Interviewer: The target is a protein phosphatase from the FCB group: MLRNFSWIIPDRLAGMALPTSAYQGAGAIDPTGLDEDLQELKQLGIKSVVSLTHDPLHADALRQYGFHALHLPIPDMTPPSYEQILRFVNYIDGRIEYGGIVVHCTAGIGRTGTMLAGYLVWQGTAPEQAIEEIRRCRSGSIETSEQEAVILHFSQNIQKRTK

The starting minibinder is: MSVAERYFLDFQASMLEALREGRSVADVRERYRRFVRAVDEEHGDDPSLEDLEIMFEANLLLRAVEAELERRRQ

Predicted complex (target, then binder):
Amino acid sequence: MLRNFSWIIPDRLAGMALPTSAYQGAGAIDPTGLDEDLQELKQLGIKSVVSLTHDPLHADALRQYGFHALHLPIPDMTPPSYEQILRFVNYIDGRIEYGGIVVHCTAGIGRTGTMLAGYLVWQGTAPEQAIEEIRRCRSGSIETSEQEAVILHFSQNIQKRTK
Amino acid sequence: MSVAERYFLDFQASMLEALREGRSVADVRERYRRFVRAVDEEHGDDPSLEDLEIMFEANLLLRAVEAELERRRQ
């Protein structure tokens, strides 16, 4: 089951929590739950998955089902690095016109919200408005002051490099 | 030479050509996205920091070209 899924750019960019198929205990994989989760992503028009967890979400199965995947592991409750934000925004820019992209961490709130706000800043949104918009779409997003700070710093870096 | 560097001069020339010809904002965004996609596909999941910085410069060029095309529409 997909959890906490929502679009921040309709039909193009979404956030979610880790699906229930990834929580299977004892190392056993429920093939039915996995198939259902990946079929639901296809039905939503998702073609690309960005995993922010320590282990990538269903890496082999995503490939077999025809998804593209990017793994940018970020320790829980910490900000992404500058390099990780750049990799993320360039990945989105290269794929957003070819199908939907979903970003996930464990709860889909802190790390996911931070990266999504980073993309809005990359598109020209002021950092305070980007944080507000992500929180409006995804309640409780962006959990730490360090996560907020990297969004502000990324915006400042772009502004300094713009004419 | 990095992957992004190999594509950047052609991209830069393409953007300046689009500006000279008065192309639409949609057209220049498509040229940019093709550049980003080409670089992403060639480096796979392991871009260098140099690749990422060149792609940042490409995005800055896009913003400048978009702004100028919008100004000319006014």

Designer: All structures and binding effects here are computed predictions, not measurements.

Interviewer: What does V36L/R37I/M55Q do to the binder?

Designer: It brings a predicted gain and becomes the current lead. On helix 2, L36 keeps valine's contacts with target N90, D93 and G94, while I37 still lies against target G94 and Y98 but removes a positive charge near target R95. Q55, on helix 3, stays beside target N90, and binder E30 gains a hydrogen bond to target Y98. Relieving repulsion may help, though no edit is isolated.

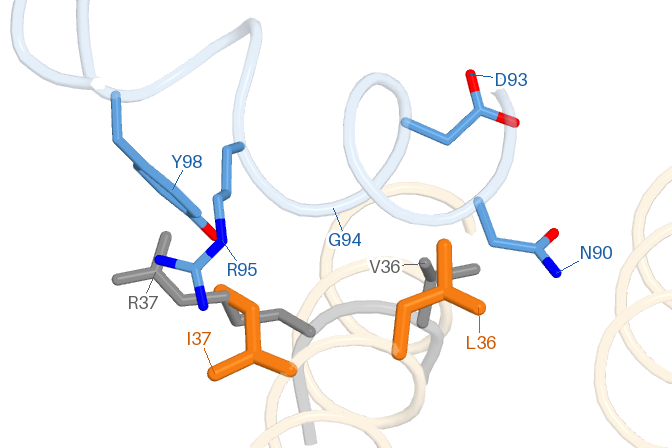
V36L and R37I near target N90, D93, G94, R95 and Y98, with old side chains gray, new ones orange and target residues blue. Here and below, any dashes link polar atoms that lie close in one sampled model; a bond that most other predictions lack is treated as absent in the text.

Interviewer: And A26E/N59R?

Designer: This mutant is predicted to be helpful and takes over as the current lead. Position 26 makes no lasting contact either way. On helix 3, N59 simply rests against target W122. The longer, charged arginine keeps that contact, forms a salt bridge with target D93, and replaces binder R63 in hydrogen bonding to W122's backbone. That makes it the likelier contributor.

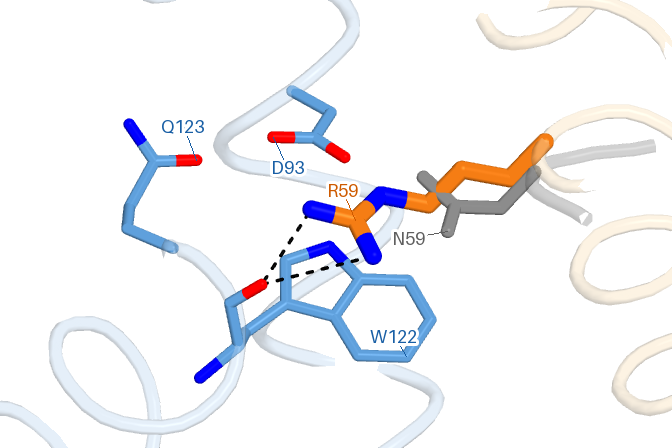
N59R with target D93, W122 and Q123.

Interviewer: How does R34V/L36T fare?

Designer: It gives a predicted loss and is dropped. V34 gives up arginine's faint contact with target Y98, and T36 touches target N90 and G94 where leucine covers D93 and G94. Small, polar threonine may fill this space less well, but either edit could be responsible.

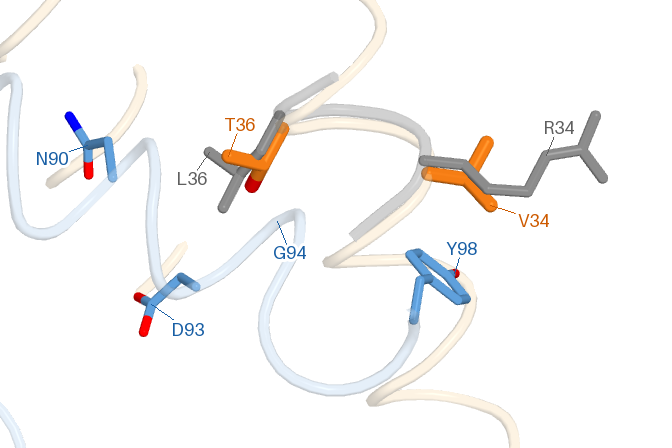
L36T and R34V near target N90, D93, G94 and Y98.

Interviewer: What about P47Q?

Designer: That is a predicted gain, so it joins the current lead. In the loop before helix 3, both residues lean on target R87, so the contacts don't explain it. Perhaps removing rigid proline lets the loop settle better.

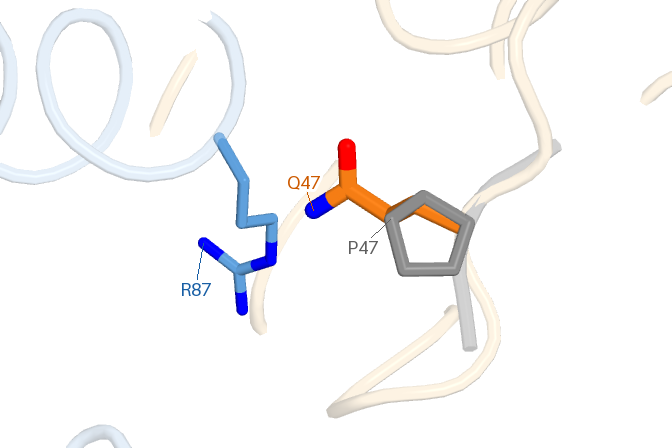
P47Q beside target R87.

Interviewer: And L16R, on helix 1?

Designer: It is predicted to be harmful, and leucine stays. Neither residue holds a target contact, so the cause may be indirect, such as a charge disturbing the binder's own packing.

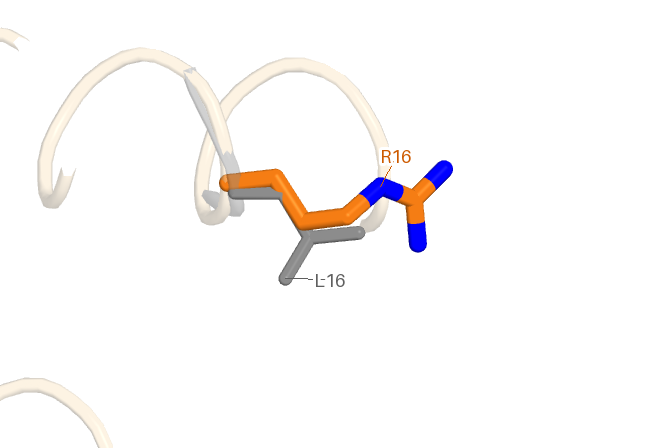
L16R, with no target residue close enough to show.

Interviewer: What comes of L9A/L60I/L61I?

Designer: Essentially no predicted change, so the current lead stands. Positions 9 and 61 don't engage the target, and isoleucine at 60 meets target R161 as the similarly sized leucine does.

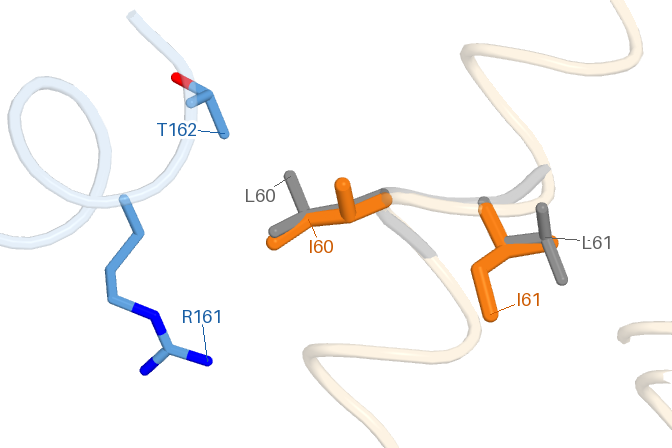
L60I and L61I near target R161 and T162.

Interviewer: And L61I alone?

Designer: It is predicted to be harmless, but isn't kept. This conservative helix 3 swap neither makes nor breaks a target contact.

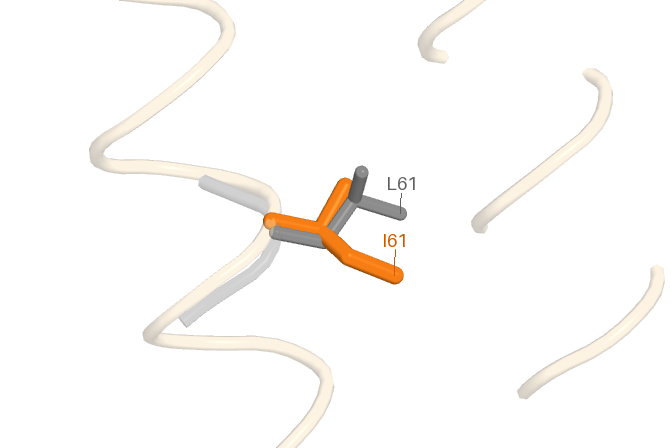
L61I, with no target residue in range.

Interviewer: What does L52W do?

Designer: It causes a large predicted loss and is discarded. On helix 3, leucine nestles among target E83, L86 and R87. Tryptophan keeps those neighbours and its backbone hydrogen bonds to target N90, but binder G44 and Q47 lose their hold on R87. The bulky ring probably pushes the loop away.

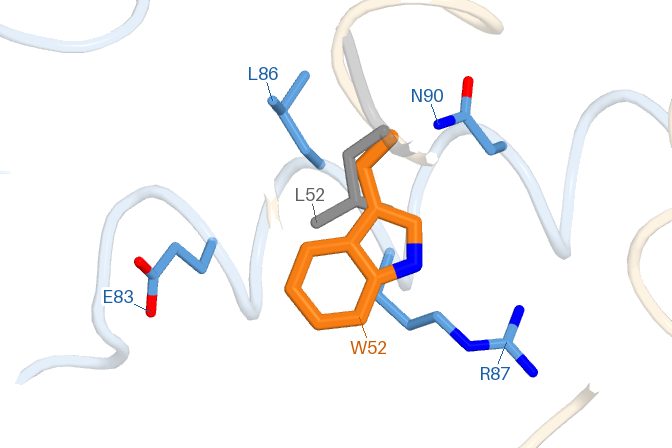
L52W among target E83, L86, R87 and N90.

Interviewer: How about E66V?

Designer: The prediction hardly moves, and we keep glutamate. Neither side chain engages the target from this far along helix 3.

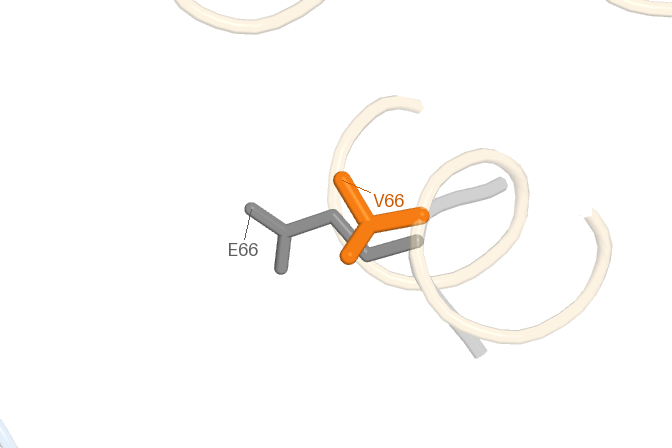
E66V, with no target residue nearby to draw.

Interviewer: What happens with I37W/F56I/R59N?

Designer: A predicted loss rules it out. W37 keeps isoleucine's neighbours and hydrogen bonds to target G94's backbone. However, I56 no longer reaches target I158, and N59 gives up arginine's salt bridge to target D93 and hydrogen bonds to target W122 and Q123. New bonds elsewhere, including binder R63's return to W122, apparently don't compensate.

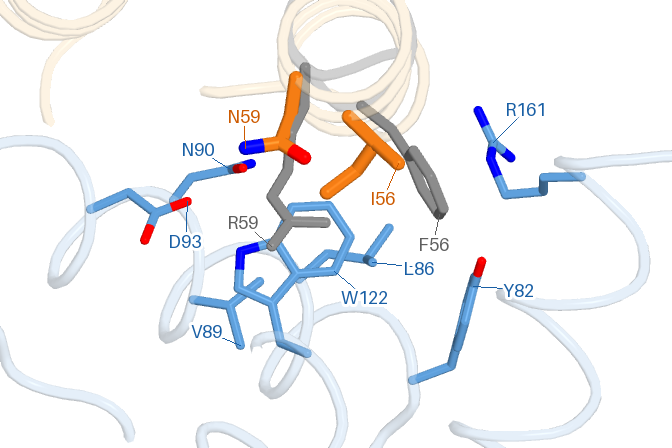
F56I and R59N, with target residues including L86, D93, W122 and R161.

Interviewer: And Y7L/F56R?

Designer: This mutant is predicted to be neutral and isn't adopted. Position 7 makes no lasting target contact. F56 sits among target L86, W122, I158 and R161. Arginine keeps only W122 and I158, but its long chain and a new hydrogen bond to I158's backbone may make up the difference.

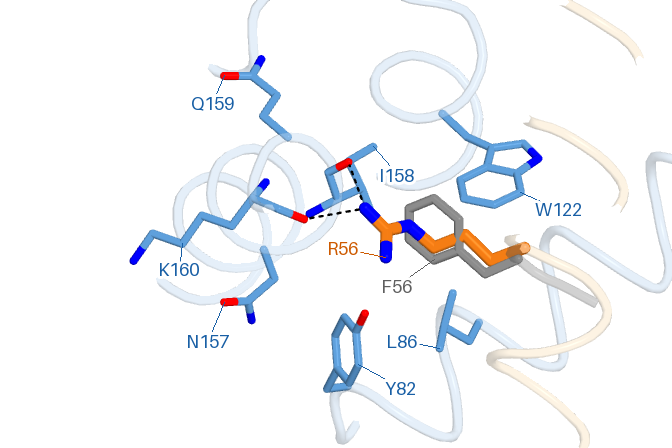
F56R, with target residues including L86, W122 and I158.

Interviewer: Where does E53Q/R59G/L60A land?

Designer: At a large predicted loss, so the current lead stays. Uncharged Q53 loses glutamate's salt bridge to target R161 and hydrogen bond to target Y82. G59 abandons all of arginine's contacts, A60 falls short of R161, and binder F56 slips off target L86. Much of helix 3's grip goes at once, so no single edit can be blamed.

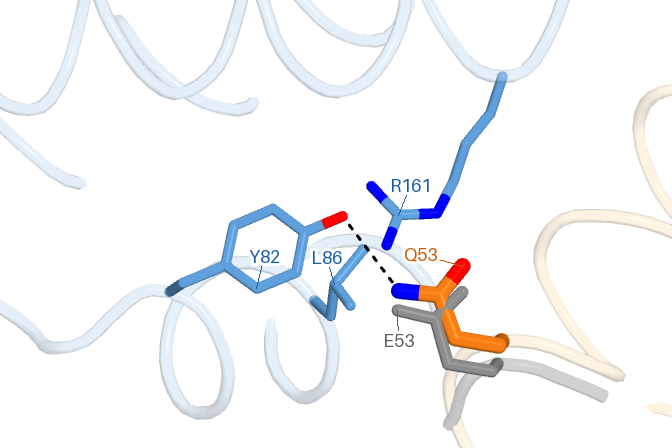
E53Q near target Y82, L86 and R161.

Interviewer: What about Y7L/F56L/L60I?

Designer: It is predicted to be harmless, with no gain to carry forward. L7 stays off the target, and I60 preserves the contact with target R161. L56 keeps target W122 and R161 while losing L86 and I158, suggesting that an aromatic ring is optional here.

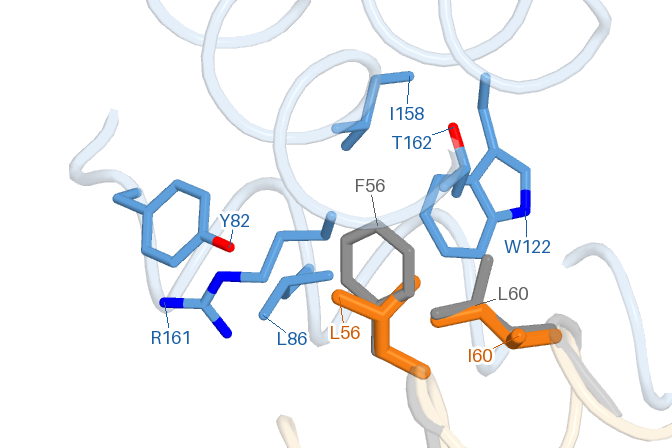
F56L and L60I, with target residues including L86, W122, I158 and R161.

Interviewer: And G22N/E41D?

Designer: No real change is predicted, and neither edit is kept. Loop position 22 has no target partner before or after. On helix 2, D41 makes a salt bridge to target R95 that glutamate doesn't. It may add little because binder D40 already pairs with R95 in the current lead.

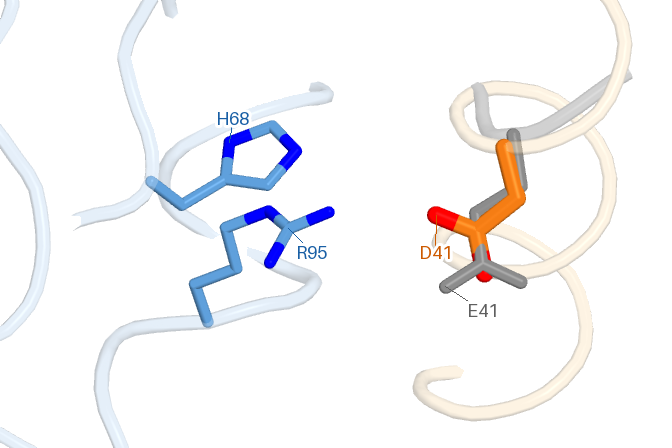
E41D near target H68 and R95.

Interviewer: Does G22N matter by itself?

Designer: It comes out level in the prediction, so glycine stays. With no contact at stake, this suggests it isn't masking a benefit from E41D.

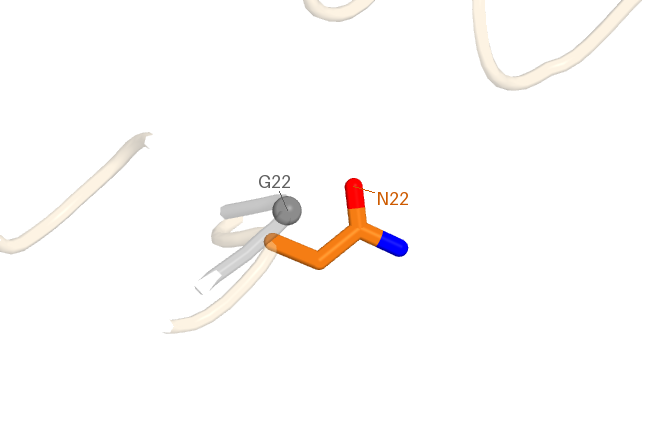
G22N, with no target residue close enough to appear.

Interviewer: What is the result of E53Y/R59D?

Designer: The predicted loss is large, and the mutant is rejected. It has no reliably modelled placement, so its contacts are unknown. Chemically, tyrosine cannot replace the salt bridge to target R161, and aspartate could repel target D93, which arginine attracts.

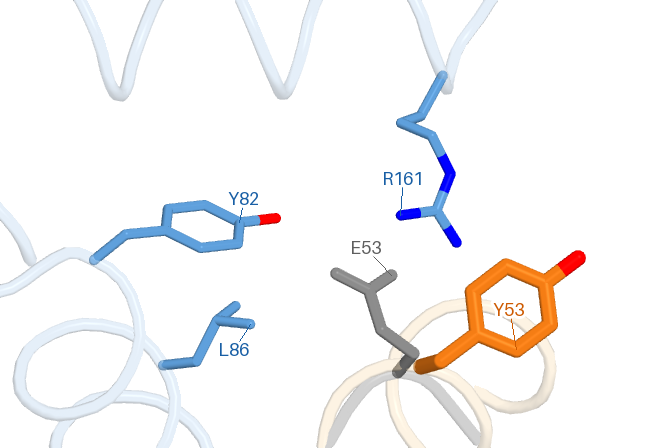
E53Y, laid onto the earlier design's pose, near target Y82, L86 and R161.

Interviewer: And L52E/F56V?

Designer: We set it aside after a large predicted loss. E52 gains a salt bridge to target R87 and a hydrogen bond to target N90, but loses target E83. Of phenylalanine's neighbours, V56 retains only target W122. Binder E53 and E57 also lose their respective bonds to target Y82 and R161. The new polar links seem a poor trade for hydrophobic packing.

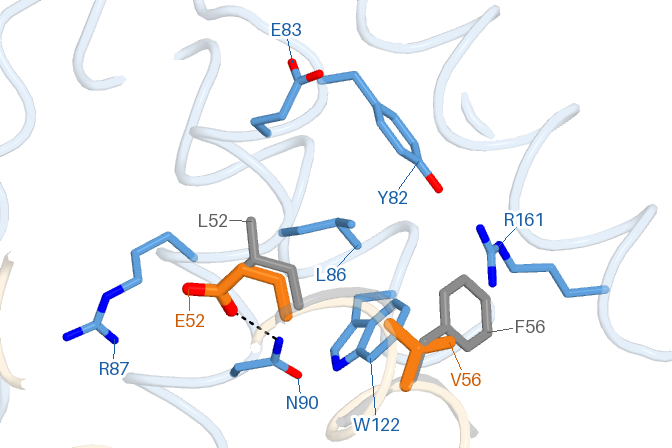
L52E and F56V, with target residues including E83, L86, R87, N90 and W122.

Interviewer: What does E30M/I37T/Q55V give?

Designer: It is predicted to be very harmful and is dropped. M30 loses glutamate's hydrogen bond to target Y98, and the smaller T37 leaves that ring too, while V55 still touches target N90. Binder Y32 lets go of target D93 as binder D45 finds target L70 and H71, suggesting that helix 2 shifts without its hold on Y98.

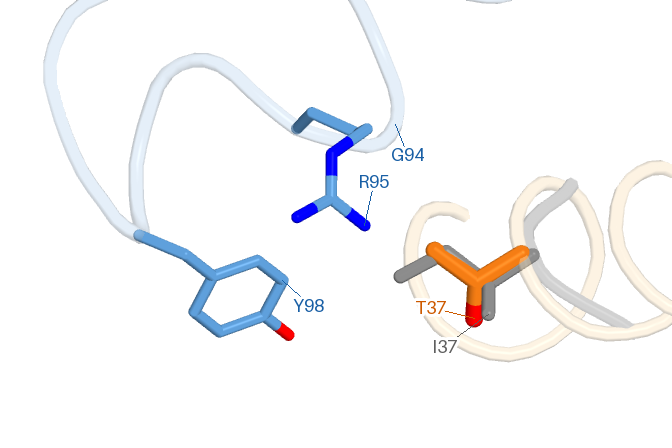
I37T near target G94, R95 and Y98.

Interviewer: Which design is best overall?

Designer: The one carrying A26E/V36L/R37I/P47Q/M55Q/N59R, a large predicted gain over the start, with a confidently modelled interface: MSVAERYFLDFQASMLEALREGRSVEDVRERYRRFLIAVDEEHGDDQSLEDLEIQFEARLLLRAVEAELERRRQ

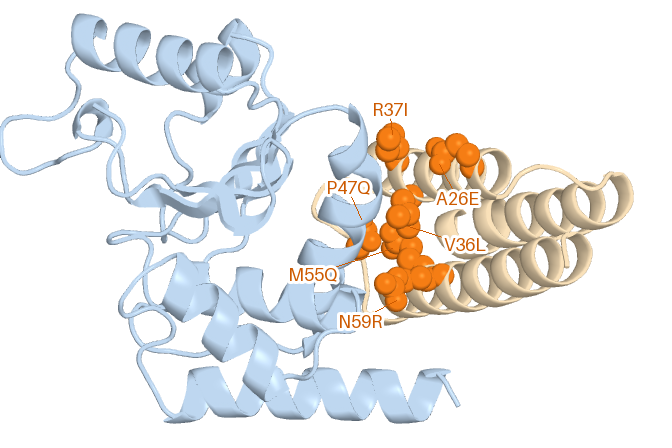
The whole final complex, with the target pale blue, the binder pale orange and side chains that differ from the start as orange spheres.

Interviewer: What does this target want from a binder?

Designer: The predictions favor hydrophobic contacts flanked by complementary charges, though many positions change only in combination. On binder helix 3, that means a medium hydrophobic residue at 52 against target L86, and a substantial side chain at 56 against target W122, with phenylalanine, leucine or arginine all tolerated. Around them, the predictions favor R59 facing target D93 and W122, acidic residues at 53 and 57 facing target R161, and leucine or isoleucine at 60.

On binder helix 2, they favor aliphatic L36 and I37 over target G94, E30 bonding to target Y98, Y32 bonding to target D93, and D40 pairing with target R87 and R95. Glutamine is preferred to proline at loop position 47.

They disfavor tryptophan at binder position 52 and arginine at 16, along with combinations that put a charge at 52 and valine at 56, remove the charged pairings of 53 and 59, or release target Y98. An extra salt bridge or hydrogen bond is no guarantee of a predicted gain, especially when existing packing is lost.